# Designing a minibinder against a bacterial chemotaxis protein

The target is a methyl-accepting chemotaxis protein from Bacillus cytotoxicus, possibly just one domain of it. The site is an elongated surface formed by two helical stretches, where aliphatic side chains lie among polar and charged ones.

Target sequence: MGQVATGNLTIRTSYTSKDEQSKESAKEINHLIQSLQQDTQHTVLVMKRGTEKAVEGKESALTAERAMEDINRITSQIQAVSVAAEEISAATEEVNVYPSEVSEN

The starting binder has 70 residues in two helices joined by a loop.

Starting sequence: SADELLALLDEADAMLDKIIDDLDELIAYLDDLDSENAKEAKKLAKKSIKKVKKIKKYVKKIAKAVKDSQ

This is the structural model for those sequences.
Amino acid sequence: MGQVATGNLTIRTSYTSKDEQSKESAKEINHLIQSLQQDTQHTVLVMKRGTEKAVEGKESALTAERAMEDINRITSQIQAVSVAAEEISAATEEVNVYPSEVSEN
Amino acid sequence: SADELLALLDEADAMLDKIIDDLDELIAYLDDLDSENAKEAKKLAKKSIKKVKKIKKYVKKIAKAVKDSQ
Repeated sequence: MGQVATGNLTIRTSYTSKDEQSKESAKEINHLIQSLQQDTQHTVLVMKRGTEKAVEGKESALTAERAMEDINRITSQIQAVSVAAEEISAATEEVNVYPSEVSEN
Repeated sequence: SADELLALLDEADAMLDKIIDDLDELIAYLDDLDSENAKEAKKLAKKSIKKVKKIKKYVKKIAKAVKDSQ
């Protein structure tokens, strides 16, 4: 029993250090996603204002409309990435817990 | 499991690549527009590309850490 506890502690410490690095990276991903959502919302407002001013130029209005469609699609894609980032965070926790539960026995 | 995490990271990386492609397309549309609002939107789009590339860097860092622990 002592042999398992001692060996598991050494392996657990090494694994936990890499897991902490992964958790910090997941945190950075979530912060960057929040910043992207804010920038994307700002882009929507900026282009909405510009599209209203550019309505007179039919060709310019069509290009602005296509730009708005891309911004909306990008917004949806960022939401999907946010969900994926939550799953990554959860999976990172699962990997850490799984080795810890085996080690504690 | 580590395999499940690696699959999620691969999926996220593919989604981030698609976002970069769409941002590049958006910038191309904004280049065709001659307005101050389009210039501001282009600046934001370029800033967003930099942030997406940073996210990709962290995704790869997690994947490397998982692979190295195997």

All structures and binding outcomes here come from computation, and none has been measured. Every swap is made in the binder, and each design is compared with the reference, the best design so far.

## Design 1: Leu8 to Phe and Ser69 to Gln

What happens with a larger side chain near each end of the binder?

Prediction: The design is inferior by the score. In the reference, Leu8 rests against the target's Glu87 and Ile88, and Ser69 against its Tyr15. The variant cannot be placed reliably on the target, so its contacts offer no explanation, and neither swap can be singled out.

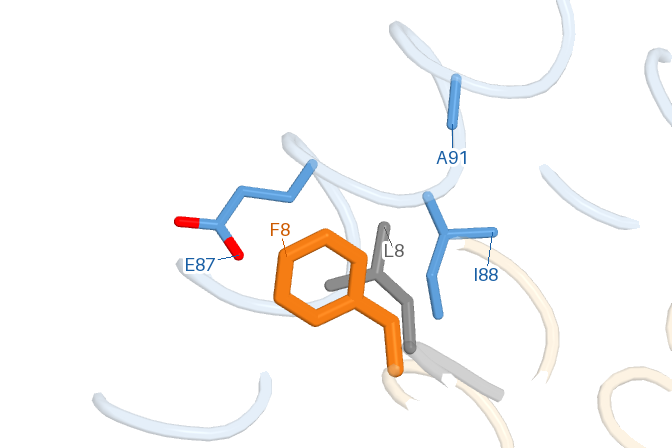
Leu8 to Phe beside the target's Glu87, Ile88 and Ala91, with the old side chain gray, the new one orange and target residues blue. The close-ups each come from a single predicted structure, whose polar contacts are dashed; the text follows the consensus of the predictions, so the two can differ.

## Design 2: Tyr29 to Gly

How does the first helix fare without this aromatic ring?

Prediction: By the score, the glycine version is inferior. Tyr29 covers the target's Thr63, Arg66, Ala67 and Asp70, whereas glycine only grazes Thr63. Lost packing is the likely cause, and glycine's flexibility may also weaken the helix.

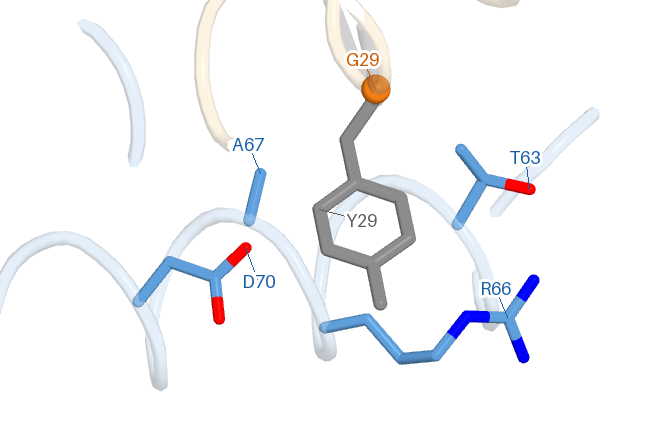
Tyr29 to Gly, with the target's Thr63, Arg66, Ala67 and Asp70.

## Design 3: Met15 to Tyr and Glu40 to Ala

What follows from a ring in the first helix and a shorter side chain in the second?

Prediction: This pair is far inferior by the score. Met15 lies on the target's Ala80 and Val81, and Glu40 on its Val46. No dependable binding pose emerges for the variant. A rigid tyrosine may fit poorly where flexible methionine sits, but the second swap could also contribute.

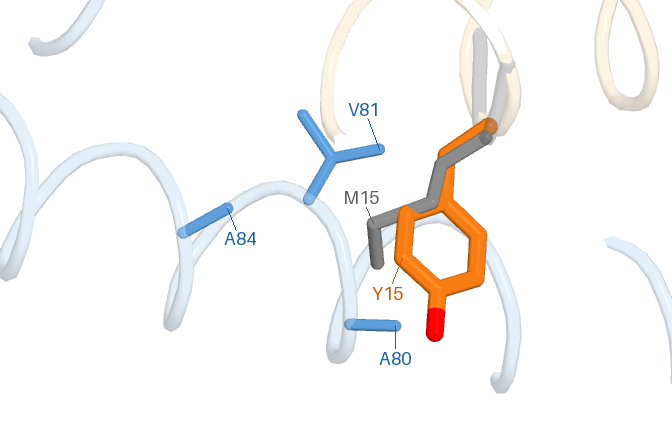
Met15 to Tyr, with the target's Ala80, Val81 and Ala84.

## Design 4: Lys51 to Phe and Asp68 to Gln

How does the second helix respond when two charged residues become neutral?

Prediction: The score puts the design about level with the reference, which stays. Lys51 packs against the target's Leu32 and Ser35, hydrogen bonds to Ser35 and forms a salt bridge with Asp39. Phenylalanine gives up the polar bonds but touches all three residues and Leu36, so packing may compensate. Position 68 only brushes the target's Lys18 in either form.

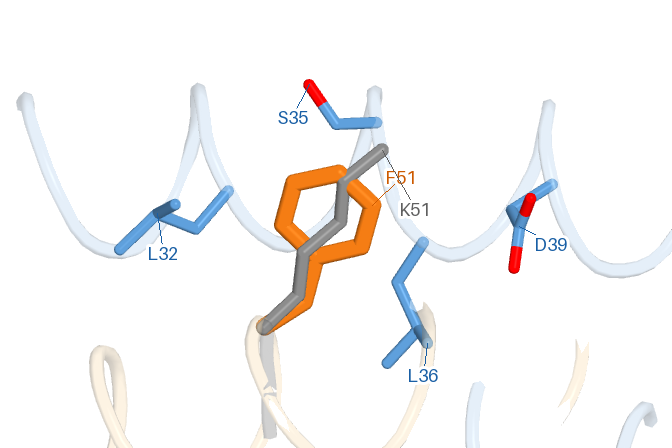
Lys51 to Phe, with the target's Leu32, Ser35, Leu36 and Asp39.

## Design 5: Asp32 to Glu

What does one extra methylene do at the end of the first helix?

Prediction: The longer acid is superior by the score. Asp32 hardly reaches the target's Thr63, while glutamate packs against it and forms a hydrogen bond. The charge is unchanged, so reach is the likely advantage. This design becomes the reference, carrying Glu32 forward.

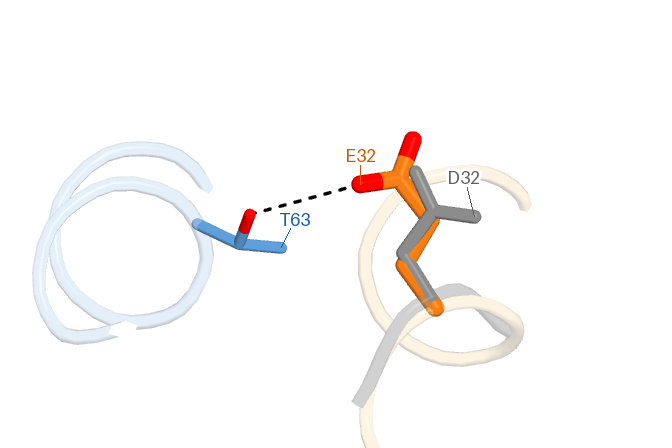
Asp32 to Glu, with the target's Thr63.

## Design 6: Leu23 to Glu and Lys47 to Gln

What comes of adding an acid to one helix and removing a base from the other?

Prediction: The design is comparable by the score, and the reference stays. Glu23 contacts the target's Ile74 as leucine does, presumably through its methylenes. Position 47 skims the target's Asp39 before and after. Both positions appear fairly tolerant.

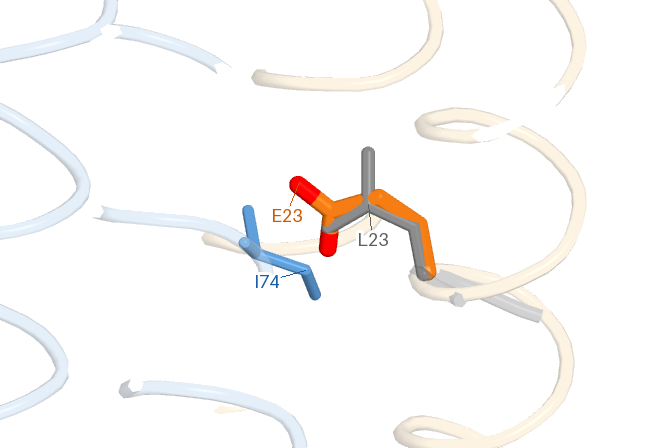
Leu23 to Glu, with the target's Ile74.

## Design 7: Leu8 to Gln

What if position 8 keeps a similar size but turns polar?

Prediction: By the score, this design is inferior by a wide margin. Leucine packs against the target's Glu87 and Ile88, while glutamine makes only glancing contact with them and Ala91. An amide is probably a poor partner for this largely nonpolar patch. The phenylalanine in Design 1 hints that shape matters too, although it came with another swap.

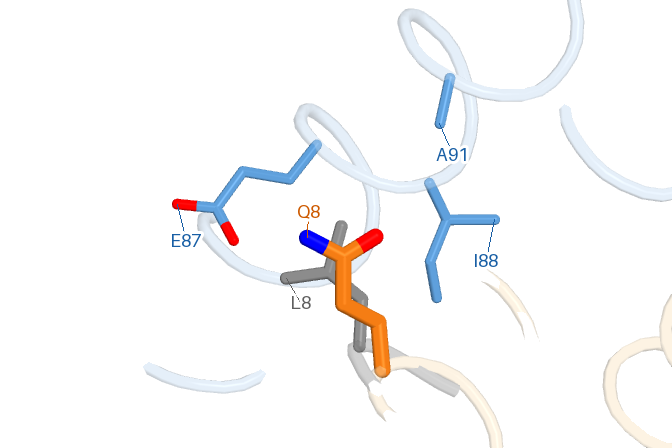
Leu8 to Gln, with the target's Glu87, Ile88 and Ala91.

## Design 8: Glu32 to Met

How does a long, uncharged side chain compare at position 32?

Prediction: The two are roughly equal by the score, so Glu32 stays. Methionine keeps the packing against the target's Thr63 but loses the hydrogen bond. Taken with the shorter aspartate, this suggests that reaching Thr63 matters more than bonding to it.

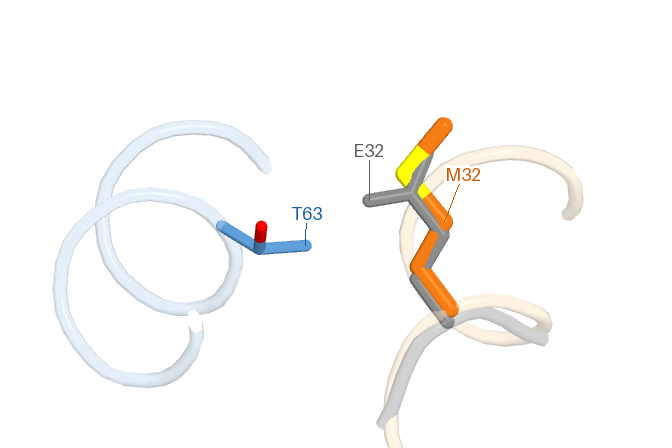
Glu32 to Met, with the target's Thr63.

## Design 9: Leu9 to His and Leu33 to Phe

What happens when two leucines become rings?

Prediction: The result is much inferior by the score. Leu9, in the first helix, meets the target's Ile88, and Leu33, in the loop, meets its Thr63 and Ala64. The variant's placement is too uncertain to read contacts from. Histidine adds polarity and phenylalanine adds bulk, and this design cannot separate their effects.

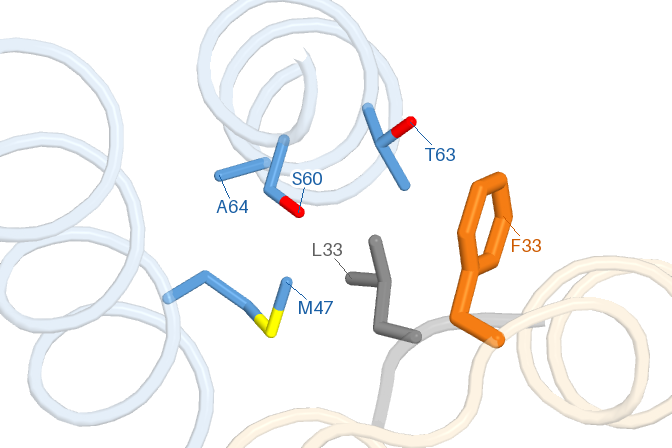
Leu33 to Phe, with the target's Met47, Ser60, Thr63 and Ala64.

## Design 10: Leu16 to Val and Ile62 to Lys

What is the effect of shortening one aliphatic residue and giving another a charge?

Prediction: Together the swaps are far inferior by the score. Leu16 reaches the target's Val81, but valine has no lasting target contact. Ile62 sits on the target's Ser25 and Ala26, whereas lysine hydrogen bonds to Ser22 and touches Thr92. The new bond apparently cannot repay the lost packing, though either swap could be responsible.

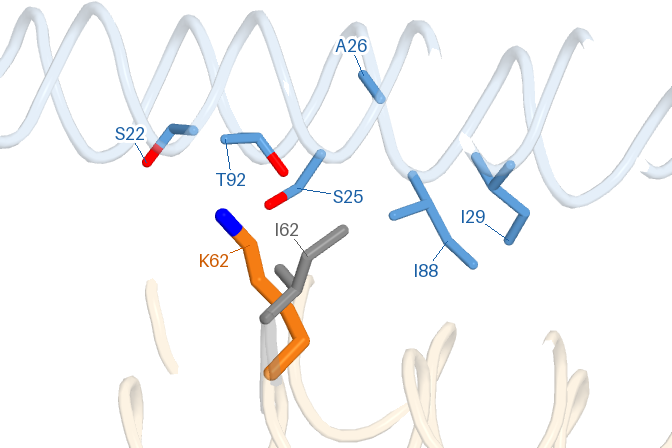
Ile62 to Lys, with the target's Ser22, Ser25, Ala26, Ile29, Ile88 and Thr92.

## Design 11: Ala2 to Leu and Ile19 to Phe

How does the first helix respond to more hydrophobic bulk?

Prediction: The score marks this design as greatly inferior. Ala2 is only just in touch with the target's Val95, while Ile19 nestles against its Gln77 and Ile78. The variant yields no trustworthy pose. Crowding at position 19 is plausible, but remains a guess with two swaps present.

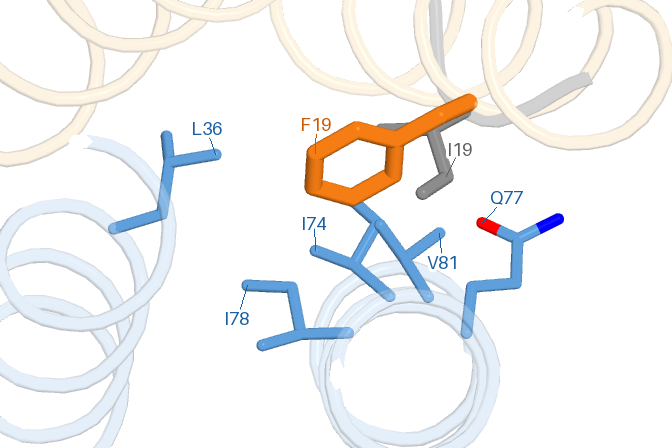
Ile19 to Phe, with the target's Leu36, Ile74, Gln77, Ile78 and Val81.

## Design 12: Asp22 to Tyr and Leu26 to Ala

What happens when one residue grows and its neighbor a turn away shrinks?

Prediction: This design is far inferior by the score. Asp22 forms a salt bridge with the target's Arg73, hydrogen bonds to Gln77 and touches Ile74. Leu26 packs among the target's Ala67, Asp70, Ile71 and Ile74. The variant's binding mode is unresolved, but tyrosine cannot supply the charge, nor alanine the bulk, so either loss could matter.

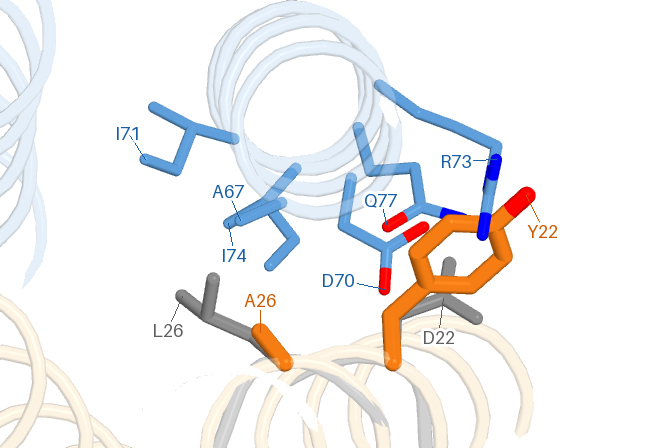
Asp22 to Tyr and Leu26 to Ala, laid onto the earlier design's pose, with the target's Ala67, Asp70, Ile71, Arg73, Ile74 and Gln77.

## Design 13: Asp3 to Glu and Ala65 to Asn

What do a longer acid and a new amide do near the binder's ends?

Prediction: The pair is superior by the score. Position 3 has no persistent target contact in either form. Ala65 scarcely meets the target's Ser22, whereas asparagine hydrogen bonds to it and packs against Lys18. The contacts point toward Asn65, though neither swap is tested alone. Both carry forward in the new reference.

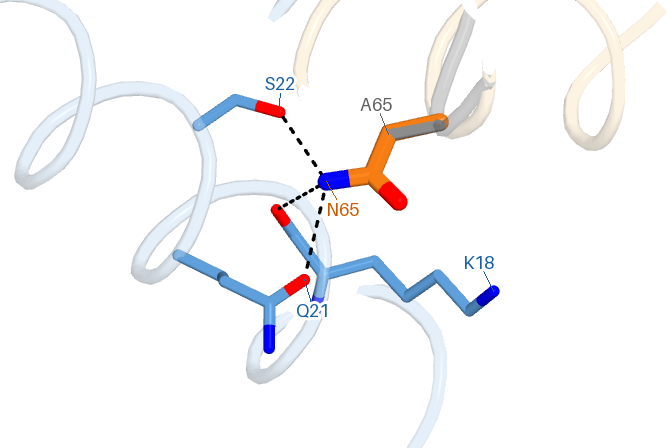
Ala65 to Asn, with the target's Lys18, Gln21 and Ser22.

## Design 14: Leu33 to Phe

How does the loop swap behave on its own?

Prediction: By the score it is markedly inferior. Leu33 now lies against the target's Ser60, Thr63 and Ala64, and phenylalanine keeps only Thr63. The binder's Glu25 and Tyr29 also lose contact with the target's Asp70, suggesting that the ring shifts the neighboring helix. This swap could account for Design 9, leaving the effect of His9 unknown.

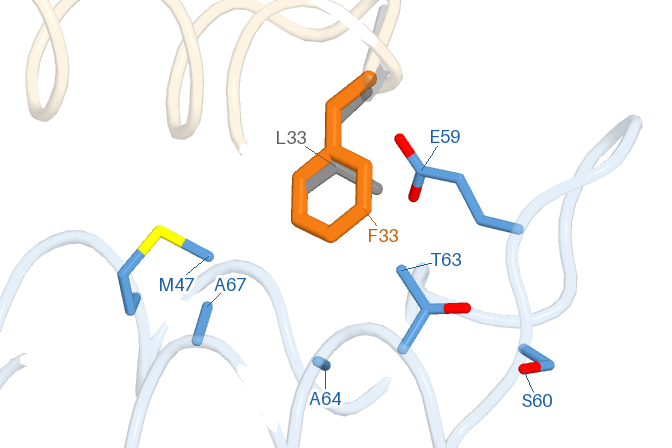
Leu33 to Phe, with the target's Met47, Glu59, Ser60, Thr63, Ala64 and Ala67.

## Design 15: Met15 to Ser

What does a small polar residue do at position 15?

Prediction: Serine is inferior by the score, and the gap is large. Methionine covers the target's Ala80 and Val81, while serine just grazes Val81. Farther along, the binder's Leu5 and Leu8 lose their packing against the target's Val95 and Ile88, respectively. With Design 3 in mind, this position seems to suit a long, flexible, nonpolar side chain.

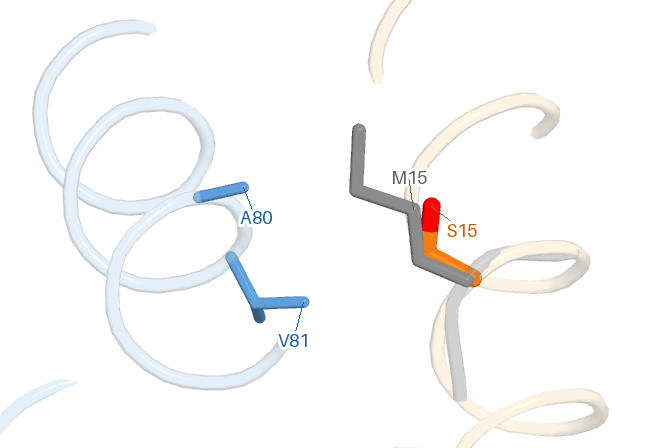
Met15 to Ser, with the target's Ala80 and Val81.

## Design 16: Leu23 to Tyr and Leu44 to Ile

What follows when one leucine becomes aromatic and another changes its branching?

Prediction: The score rates this design superior. Tyr23 keeps leucine's contact with the target's Ile74. Leu44 touches the target's His42 and Thr43, while isoleucine touches Asp39 and His42, and the binder's Ser48 gains a hydrogen bond to Asp39. The second helix may sit better, but the credit cannot be divided. Both swaps enter the reference.

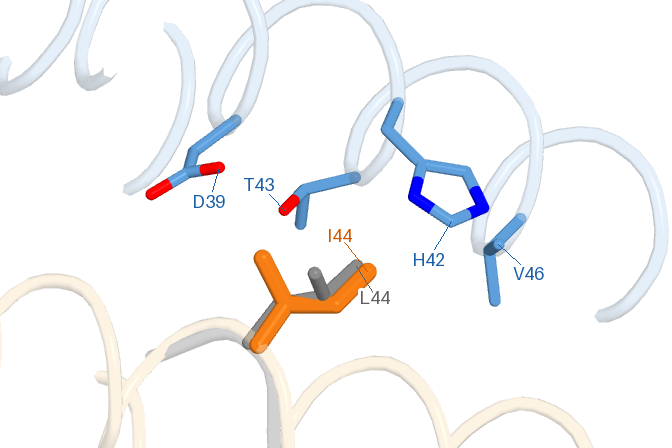
Leu44 to Ile, with the target's Asp39, His42, Thr43 and Val46.

## Design 17: Tyr58 to Phe and Ser69 to Ala

What happens when the second helix loses two hydroxyl groups?

Prediction: The design is about even by the score, and the reference stays. Phenylalanine covers the same target residues as tyrosine, Ser25, Glu28, Ile29 and Leu32, so the ring seems to do the work. Position 69 trades the target's Tyr15 for Val97 with no evident cost.

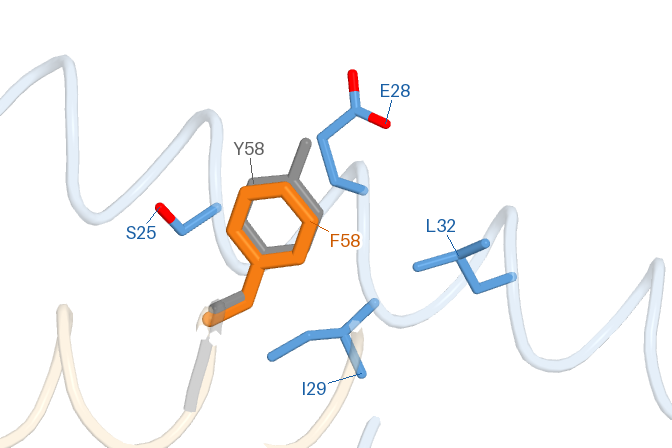
Tyr58 to Phe, with the target's Ser25, Glu28, Ile29 and Leu32.

## Design 18: Ser48 to Arg

How does a long basic side chain fare beside the target's Asp39?

Prediction: Arginine is far inferior by the score. Ser48 hydrogen bonds to Asp39. Arginine packs against the target's Leu36 and Asp39 and bonds to the Asp39 backbone, but forms no salt bridge. The binder's Ile44 loses contact with the target's Asp39, and its Asn37 with the target's Arg49, so the extra bulk probably displaces the helix.

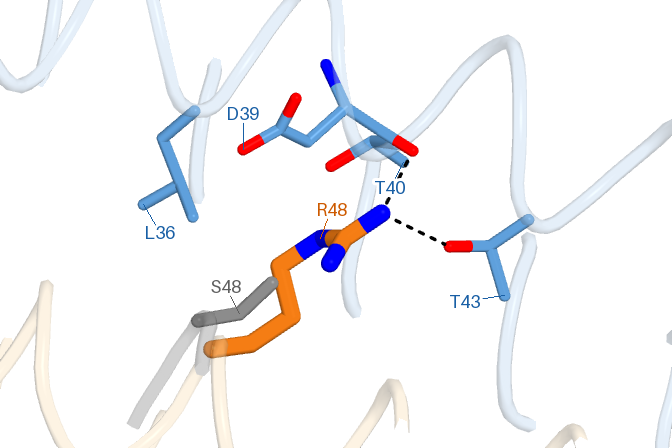
Ser48 to Arg, with the target's Leu36, Asp39, Thr40 and Thr43.

## The final design

The best overall is Design 16, which carries Asp3 to Glu, Leu23 to Tyr, Asp32 to Glu, Leu44 to Ile and Ala65 to Asn. It is far superior to the start by the score, and its interface is predicted with confidence.

Final sequence: SAEELLALLDEADAMLDKIIDDYDELIAYLDELDSENAKEAKKIAKKSIKKVKKIKKYVKKIAKNVKDSQ

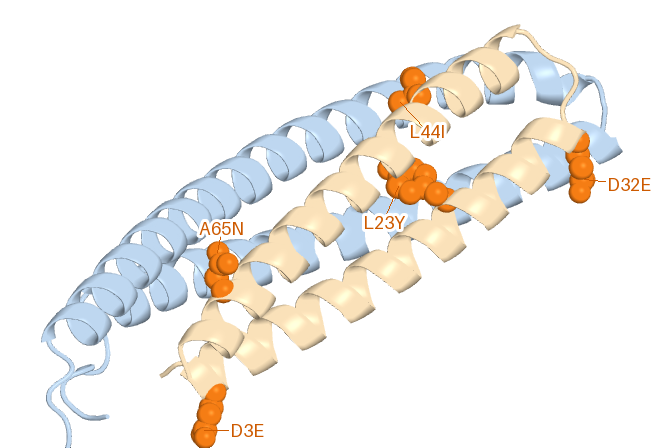
The final complex, with the target pale blue, the binder pale orange and side chains that differ from the start as orange spheres.

## What this target wants from a binder

Along the binder's first helix and loop, the predictions favor well-fitted nonpolar side chains. Single swaps support Leu8 against the target's Ile88, Met15 against Ala80 and Val81, Tyr29 across Thr63 to Asp70, and Leu33 against Ser60 and Ala64. The binder's Leu9, Leu16, Ile19, Leu26 and Ile62 also pack in the model, as does Asp22 with its salt bridge to the target's Arg73, but these are changed only in pairs.

Position 32 favors a side chain long enough to reach the target's Thr63. On the second helix, the predictions favor a small polar residue at 48 beside the target's Asp39 and, less certainly, Ile44 and an amide at 65 near the target's Ser22. Either tyrosine or phenylalanine serves at 58, and positions 23 and 51 appear to accept varied chemistry.

The predictions disfavor stripping side chains from 15 or 29, making 8 polar, and placing phenylalanine at 33 or arginine at 48. Across this site, they favor preserving close packing and adding polar bonds where those leave the fit intact.